# Mutating an antibody Fv against lipoyl synthase

The target is a lipoyl synthase sequence, possibly a single domain, from an unclassified member of the Actinomycetota.

Target sequence: MVKTGFMVGLGETADEVDALLDRLAEVGVDVVTIGQYLRPSSRHLPVVEYVPPQVFAGYASYGEELGLVVVSGPFVRSSFEAEAAYRQALRRKGWGACS

Starting Fv: VH: DVQLQESGPSLVKPSQTLSLTCSVTGDSITSDYWSWIRKFPGNRLEYMGYVSISGRTHYNPSLKSRISITRDTSKNQYYLDLNSVTTEDTATYYCANLSKGYWGQGTLVTVSA VL: DIVLTQSPATLSVTPGNSVSLSCRASQSVANSAHWYQQKSHESPRLLIKAASTLESGIPSRFSGSGSGTDFTLSINSVETEDFGMYFCQQGLYYQKTFGGGTKLEIK

Backbone model:
Amino acid sequence: MVKTGFMVGLGETADEVDALLDRLAEVGVDVVTIGQYLRPSSRHLPVVEYVPPQVFAGYASYGEELGLVVVSGPFVRSSFEAEAAYRQALRRKGWGACS
Amino acid sequence: DVQLQESGPSLVKPSQTLSLTCSVTGDSITSDYWSWIRKFPGNRLEYMGYVSISGRTHYNPSLKSRISITRDTSKNQYYLDLNSVTTEDTATYYCANLSKGYWGQGTLVTVSA
Amino acid sequence: DIVLTQSPATLSVTPGNSVSLSCRASQSVANSAHWYQQKSHESPRLLIKAASTLESGIPSRFSGSGSGTDFTLSINSVETEDFGMYFCQQGLYYQKTFGGGTKLEIK
């Protein structure tokens, strides 16, 4: 079971995110989380844009077409959400009896 | 060299479906994203939609109820269907690869009774 | 939708002079703004990709600058072949949009 995550709103295009999802599926990732980058302090990179919720929904939909489990939204932050997605991926692979 | 060529009727009657074909040579339509763009009289360009590598489509919301973009990977072609046309759909239609900047020659479609 | 506003609508210039064309986005598009030239009876020709990257085969008198909401196409020493329409286009998200265009014409 392989999981990863990334933040958006740093200047990437939707086409670039879809290409990343293509590559993640190709290399065997099972679970992807996608959240909105928020600036921790003035010493960090600025937020370039606040990505609309429907764009996050588009990323989730595309990743699911590729066989990924995608947790995508402006408030997606925690490893708890990644854990839940991980357990869902186990169920898809028929490993859901393991805990 | 990548080349795109639009084909289809130059005249369509109101309420009918406008159907166009884009034939692509020099690249596989499954290796990139492929778009339809139209130019109205008065030089206004409108993005209509695209078909992705996986065959997923994205449409301009203003057209979403009327537009369909499909492809035939065995012919290396992709298609535009625009339903229920009016005279306001009269335009030059282009197929294009926006990521690499390749465009077809364009085909004028007139919607007239 | 992200609206691109180009100004001026028409720009008259004597060949040999330099010009700048403006494209302003209603919200940030990062550097995902592109510039096209379209002459009468021709297809659009990509000049500048990603705000500032000159496409192969485009003369070096063309350059692009800007990021976020404000973008500029510059033409140093305009030549007679440069007259025509210029469009900006953004593609940050799935929805692509074009500006209304600037007509570059001989003064």

The site combines helical residues, including A14, D15, D18, V55, Y59 and Y62, with loop residues such as T13, E49 and P52. Binder residues are marked VH or VL and numbered sequentially along each chain; unmarked residues are the target's. All structures and binding outcomes here are computed, not measured.

In the starting design, our first lead, VH Y50 hydrogen-bonds to D15, while VH S54 and VH R56 rest against Y62. In CDR-L3, VL L92 meets T13, A14 and E49, and VL Y93 lies against E49, P52 and V55. VL Y94 contacts A14, D18 and Y59, and VL K96 forms a salt bridge with D15.

## 1. VH Y33A, VH R56E, VL Y93S

Engineered into the current lead, VH Y33A, VH R56E and VL Y93S loosen predicted binding. The mutant has no reliable pose, so its contacts are unknown. Serine probably cannot cover E49, P52 and V55 as tyrosine does. The other mutations remove a ring near D15 and bring a negative charge toward an acidic surface.

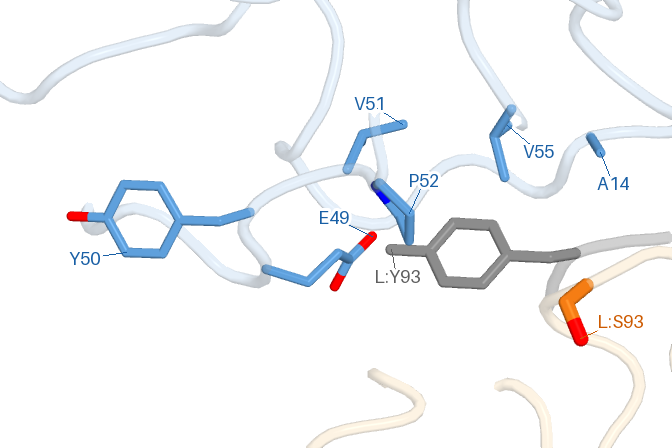
VL Y93S overlaid on the lead's pose near E49, P52 and V55, with the old side chain gray, the new one orange and target residues blue. Each close-up shows one of several predicted models, with close polar atoms joined by dashes; only those that persist from model to model count as bonds in the text.

## 2. VH R56K, VL S28K, VL Y94W

Relative to the current lead, VH R56K, VL S28K and VL Y94W greatly strengthen the predicted association. The tryptophan keeps the tyrosine's contacts, including its hydrogen bond to D18, and also reaches V55 and G58. VH K56 still lies against Y62, while VL K28 makes no lasting contact. Hydrogen bonds appear from VH S52 to Y62, VH S54 to D22 and VH H58 to D18.

The larger ring is a plausible contributor, though its effect is not isolated. This mutant becomes the lead.

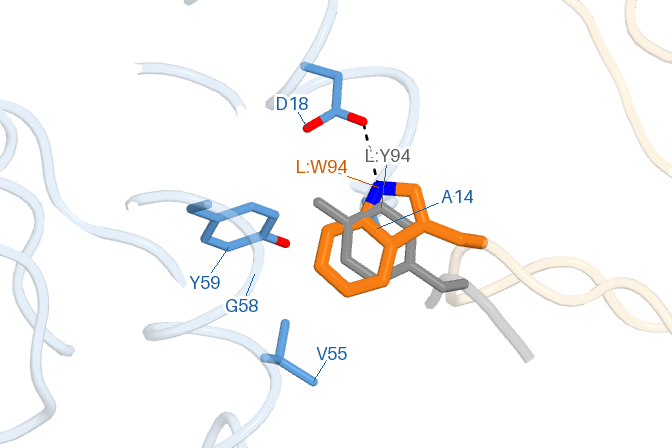
VL Y94W with A14, D18, V55, G58 and Y59.

## 3. VH Y33F, VL Y93F, VL W94F

The modeled complex suggests that VH Y33F, VL Y93F and VL W94F greatly loosen binding. No dependable pose emerges. In the lead, VH Y33 rests on D15, VL Y93 hydrogen-bonds to E49 and VL W94 to D18. Phenylalanine has no side-chain donor, so aromatic bulk alone may be insufficient here.

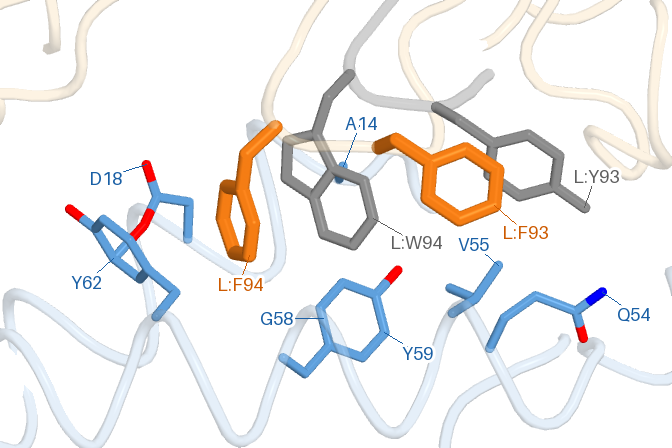
VL W94F and VL Y93F with A14, D18, V55, Y59 and Y62.

## 4. VH S54R, VL S32N

VH S54R and VL S32N presumably make the binder far inferior to the current lead. VH S54 hydrogen-bonds to D22 and Y62 in the lead, and VL S32 only grazes T13. Arginine might seem suited to D22, but the mutant lacks a credible pose, leaving the loss unexplained.

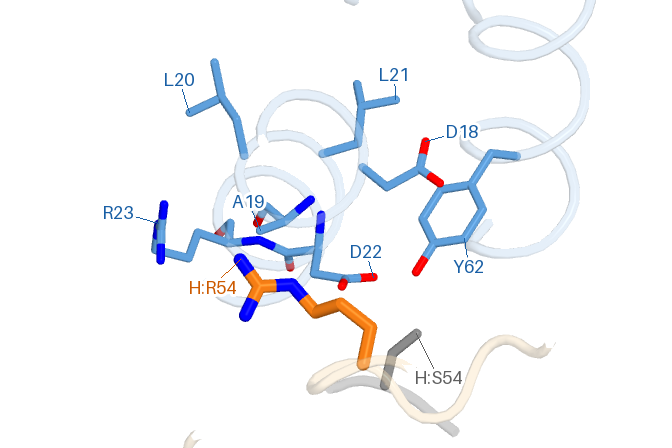
VH S54R overlaid on the lead's pose near D18, D22, R23 and Y62.

## 5. VH S54K, VL L92Y, VL W94R

VH S54K in CDR-H2, with VL L92Y and VL W94R in CDR-L3, sharply weakens predicted binding. The lysine trades serine's hydrogen bonds for packing against D22 and L66. VL Y92 adds contacts with E12 and T13 and a hydrogen bond to E49. VL R94 forms a salt bridge with D18 but gives up A14, V55, G58 and Y59.

Contacts from VH Y33 to D15 and VH H58 to D18 also disappear, as does VL Y93's packing against E49. A salt bridge may be poor compensation for broad ring packing.

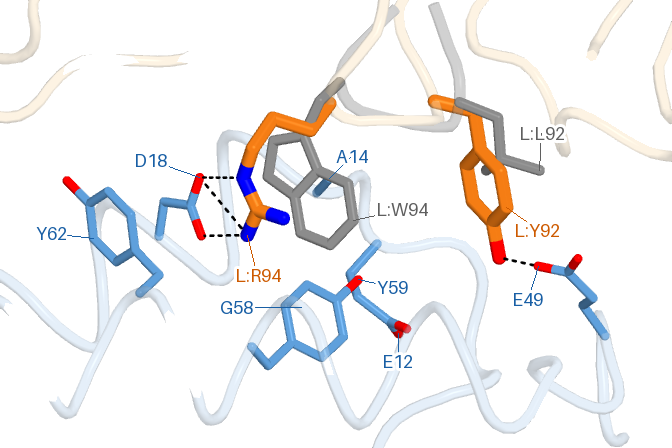
VL W94R and VL L92Y with E12, A14, D18, E49 and Y59.

## 6. VH K56L, VL L92M, VL Y93N

Introduced into the current lead, VH K56L, VL L92M and VL Y93N are predicted to loosen binding greatly. The pose is too uncertain to read. Methionine is a mild substitution beside E49, but leucine removes a positive charge near Y62, and asparagine may be too short to span E49 and V55.

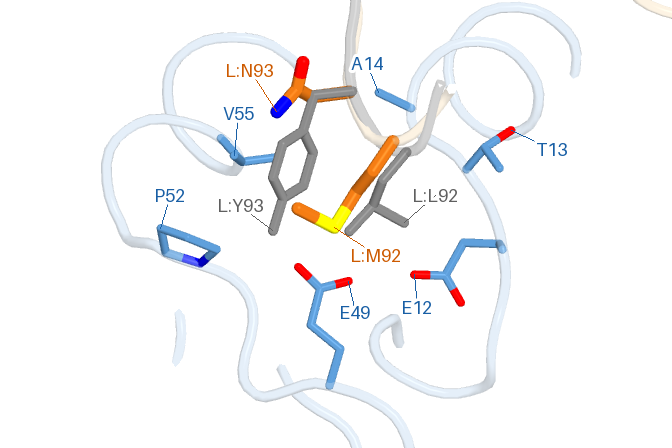
VL L92M and VL Y93N overlaid on the lead's pose near A14, E49, P52 and V55.

## 7. VL A33L, VL Y93T

Compared with the current lead, VL A33L and VL Y93T greatly weaken the computed association. Again, no trustworthy pose forms. VL A33 has no stable target contact, whereas VL Y93 touches A14, E49, P52 and V55. The threonine is the likelier cause, since it offers a hydroxyl without tyrosine's reach.

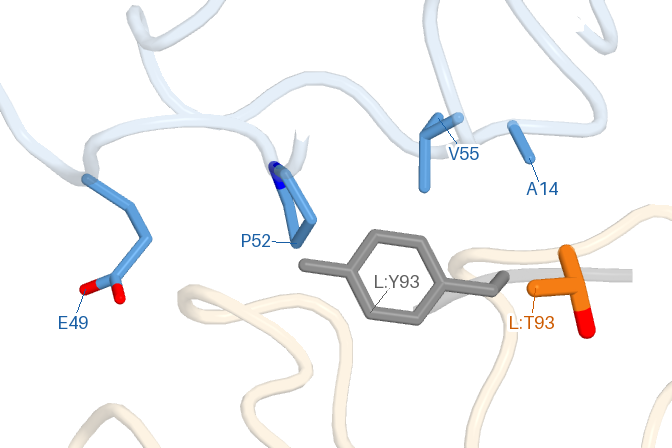
VL Y93T with A14, E49, P52 and V55.

## 8. VH Y33F, VL A30E

Modeling suggests that VH Y33F and VL A30E bind far more loosely than the current lead. Without its hydroxyl, the VH ring only brushes D15 and D22. VL A30 merely skims V48, but its glutamate replacement presses against E49, where like charges probably repel. VH H58 also loses its bond to D18.

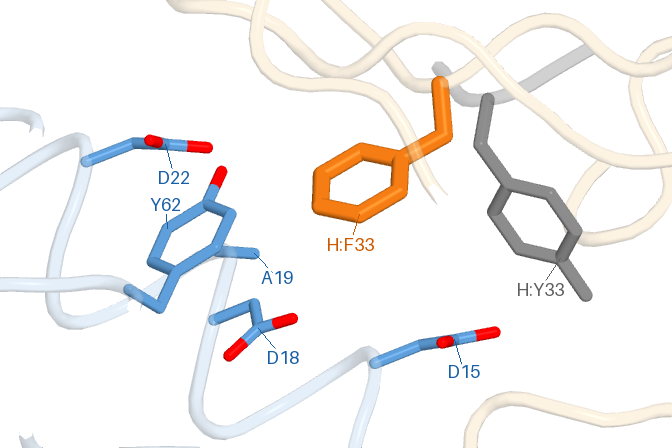
VH Y33F with D15, D18, D22 and Y62.

## 9. VL K28P, VL L92K

VL K28P and VL L92K are expected to make the binder superior to the current lead. VL position 28 stays out of steady contact. VL K92 retains the backbone-to-backbone hydrogen bond with A14, turns packing against E49 into a salt bridge, and hydrogen-bonds to the E12 backbone.

These gains plausibly outweigh the loss of VH H58's bond to D18 and VL Y93's packing against E49 and P52. Both mutations carry forward.

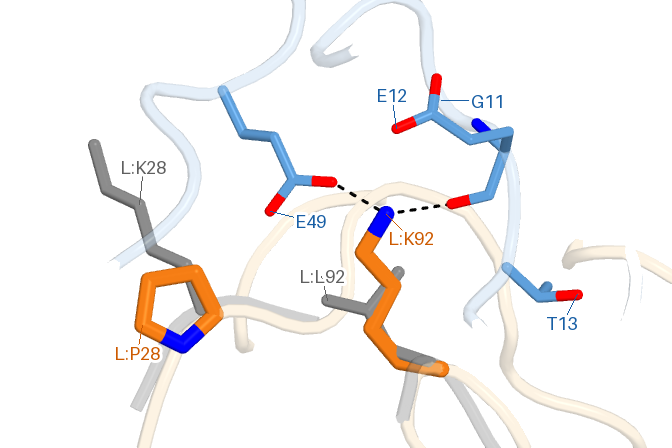
VL L92K and VL K28P, with target residues G11, E12, T13 and E49.

## 10. VH I53P, VH S99R, VL Y93T

Spread across CDR-H2, CDR-H3 and CDR-L3, VH I53P, VH S99R and VL Y93T greatly weaken predicted binding. VH position 53 remains peripheral, and the arginine finds no steady partner. Threonine only skims A14, abandoning tyrosine's bond to E49 and its packing against V55. That seems the likeliest cost, although VH Y33 also stops packing against D15.

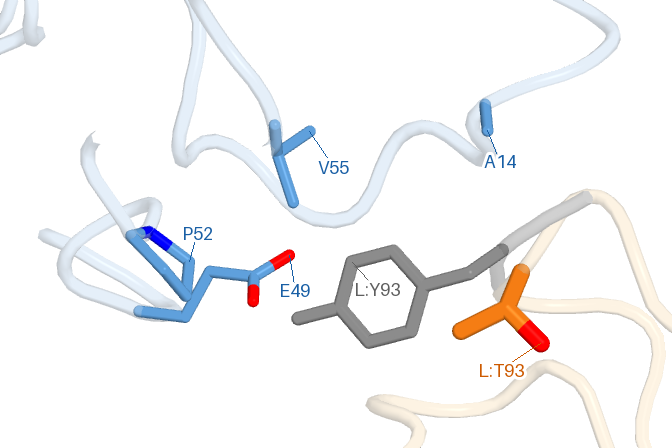
VL Y93T with A14, E49, P52 and V55.

## 11. VL S32D, VL G91S

Built into the current lead, VL S32D and VL G91S loosen predicted binding. The aspartate packs against T13, which serine only grazed, while VL position 91 remains marginal. VH S52 loses its bond to Y62. Extra negative charge may be unwelcome, but the contacts offer no clear explanation.

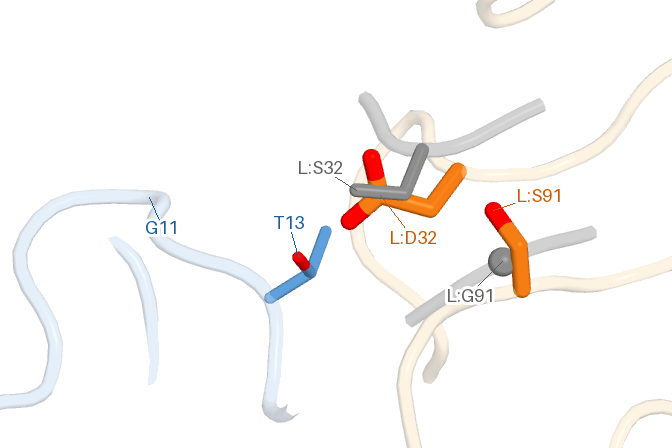
VL S32D and VL G91S with G11 and T13.

## 12. VH S54F, VH K56N

Against the current lead, VH S54F and VH K56N weaken the modeled association. Phenylalanine rests on D22 and L66 but cannot reproduce serine's hydrogen bonds to D22 and Y62. Asparagine keeps the Y62 contact but loses lysine's contact with E65, and VH Y33 slips off D15. Losing donors and positive charge probably suits this acidic patch poorly.

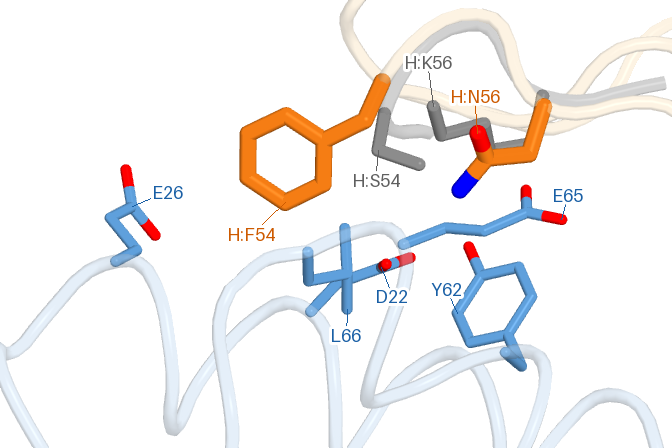
VH S54F and VH K56N with D22, Y62, E65 and L66.

## 13. VH I53P, VH S54K, VL A33L

The modeled complex suggests that VH I53P, VH S54K and VL A33L tighten binding. Neither the proline nor the leucine steadily touches the target. VH K54 gives up serine's hydrogen bonds but lies along D22 and forms a salt bridge with E26. VH K56 leaves E65 and gains a salt bridge with D18, while VH S52 loses its bond to Y62. All three mutations join the lead.

Each appeared earlier in a much poorer mutant, so context matters. VH K54 does not reach E26 in mutant 5; perhaps the neighboring proline helps aim it here.

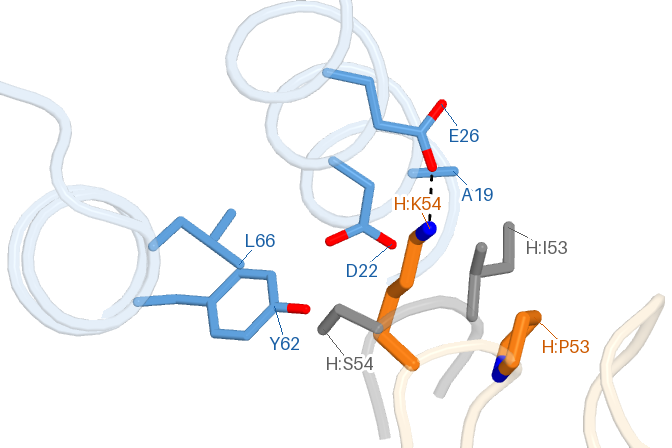
VH S54K and VH I53P with D22, E26, Y62 and L66.

## 14. VH Y33N, VL W94Y

VH Y33N and VL W94Y presumably leave the binder inferior to the current lead. Asparagine hydrogen-bonds to D15 but lacks tyrosine's packing and its bond to that residue's backbone. VL Y94 keeps the D18 bond but loses V55. VH K56 trades its D18 salt bridge for contact with E65, while VH H58 regains D18. Reduced packing may explain the decline.

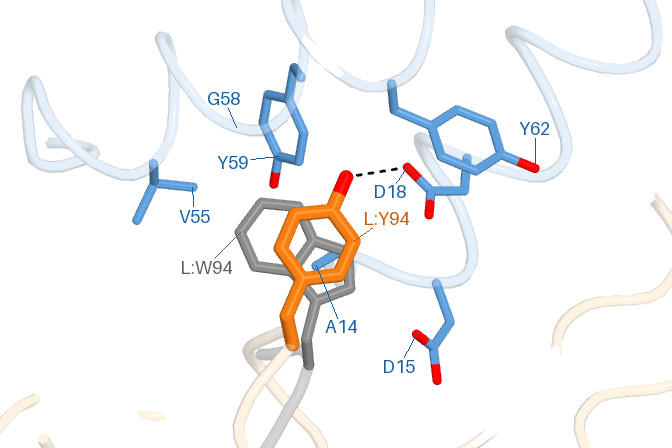
VL W94Y with A14, D18, V55, G58 and Y59.

## 15. VH K56R, VL K92Y, VL W94Y

At the CDR-H2 and CDR-L3 contacts, VH K56R, VL K92Y and VL W94Y weaken predicted binding. Arginine preserves lysine's interactions. VL Y92 packs along G11, E12 and T13 but replaces the E49 salt bridge with a hydrogen bond. VL Y94 misses V55 and G58, and VL Y93 also loses V55. Although VH Y50 gains packing against D15, the CDR-L3 losses probably dominate.

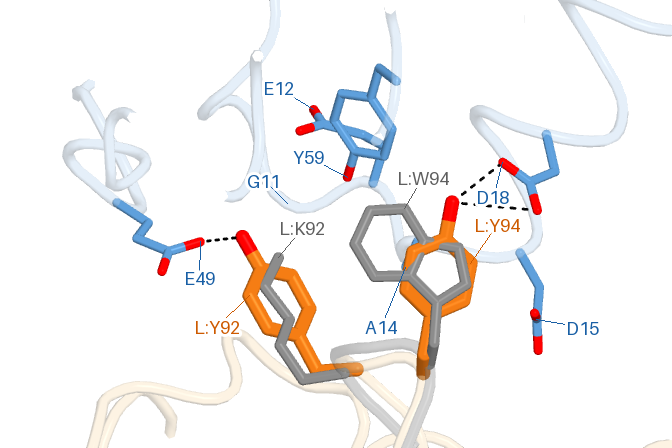
VL W94Y and VL K92Y with E12, A14, D18, E49 and Y59.

## 16. VH Y50E, VL Y93I

Engineered into the current lead, VH Y50E and VL Y93I greatly loosen predicted binding. Glutamate replaces a hydrogen bond to D15 with likely charge repulsion. Isoleucine just brushes A14, losing E49 and V55. VH H58 regains D18, but VH Y33 loses its bond to the D15 backbone and VH K56 its salt bridge.

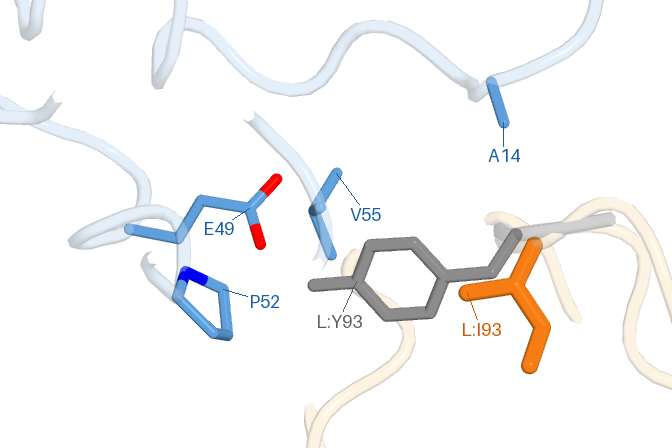
VL Y93I with A14, E49, P52 and V55.

## The resulting design

Mutant 13 is the best overall, with a confidently modeled interface and far stronger predicted binding than the start. It carries VH I53P, VH S54K, VH R56K, VL S28P, VL A33L, VL L92K and VL Y94W.

Final Fv: VH: DVQLQESGPSLVKPSQTLSLTCSVTGDSITSDYWSWIRKFPGNRLEYMGYVSPKGKTHYNPSLKSRISITRDTSKNQYYLDLNSVTTEDTATYYCANLSKGYWGQGTLVTVSA VL: DIVLTQSPATLSVTPGNSVSLSCRASQPVANSLHWYQQKSHESPRLLIKAASTLESGIPSRFSGSGSGTDFTLSINSVETEDFGMYFCQQGKYWQKTFGGGTKLEIK

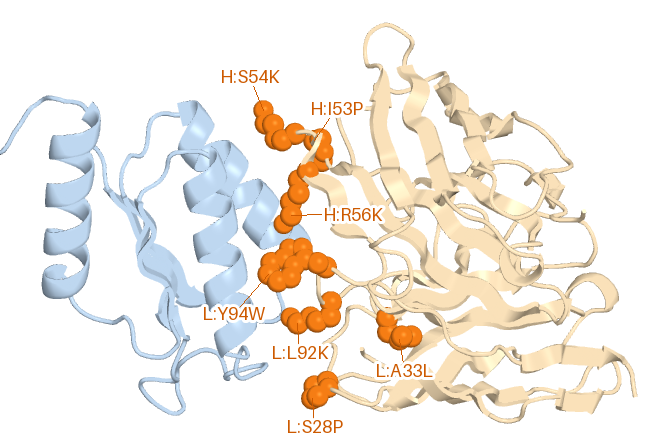
The final complex, with the target pale blue, the binder pale orange and side chains that differ from the start as orange spheres.

## What this target wants

The predictions favor positive charges placed to reach particular carboxylates: VH K54 to E26, VH K56 to D18, VL K92 to E49 and VL K96 to D15.

They also favor aromatic side chains that donate hydrogen bonds. VH Y33 and VH Y50 engage D15, and VL Y93 spans E49 and V55. VL W94 bonds to D18 while covering A14, V55, G58 and Y59.

The models disfavor acidic residues near D15 or E49, and every mutant that replaces VH Y33, VL Y93 or VL W94 fares worse. Extra positive charge is not enough by itself, particularly at the expense of ring packing. Because the mutations always come in groups, these preferences remain inferences.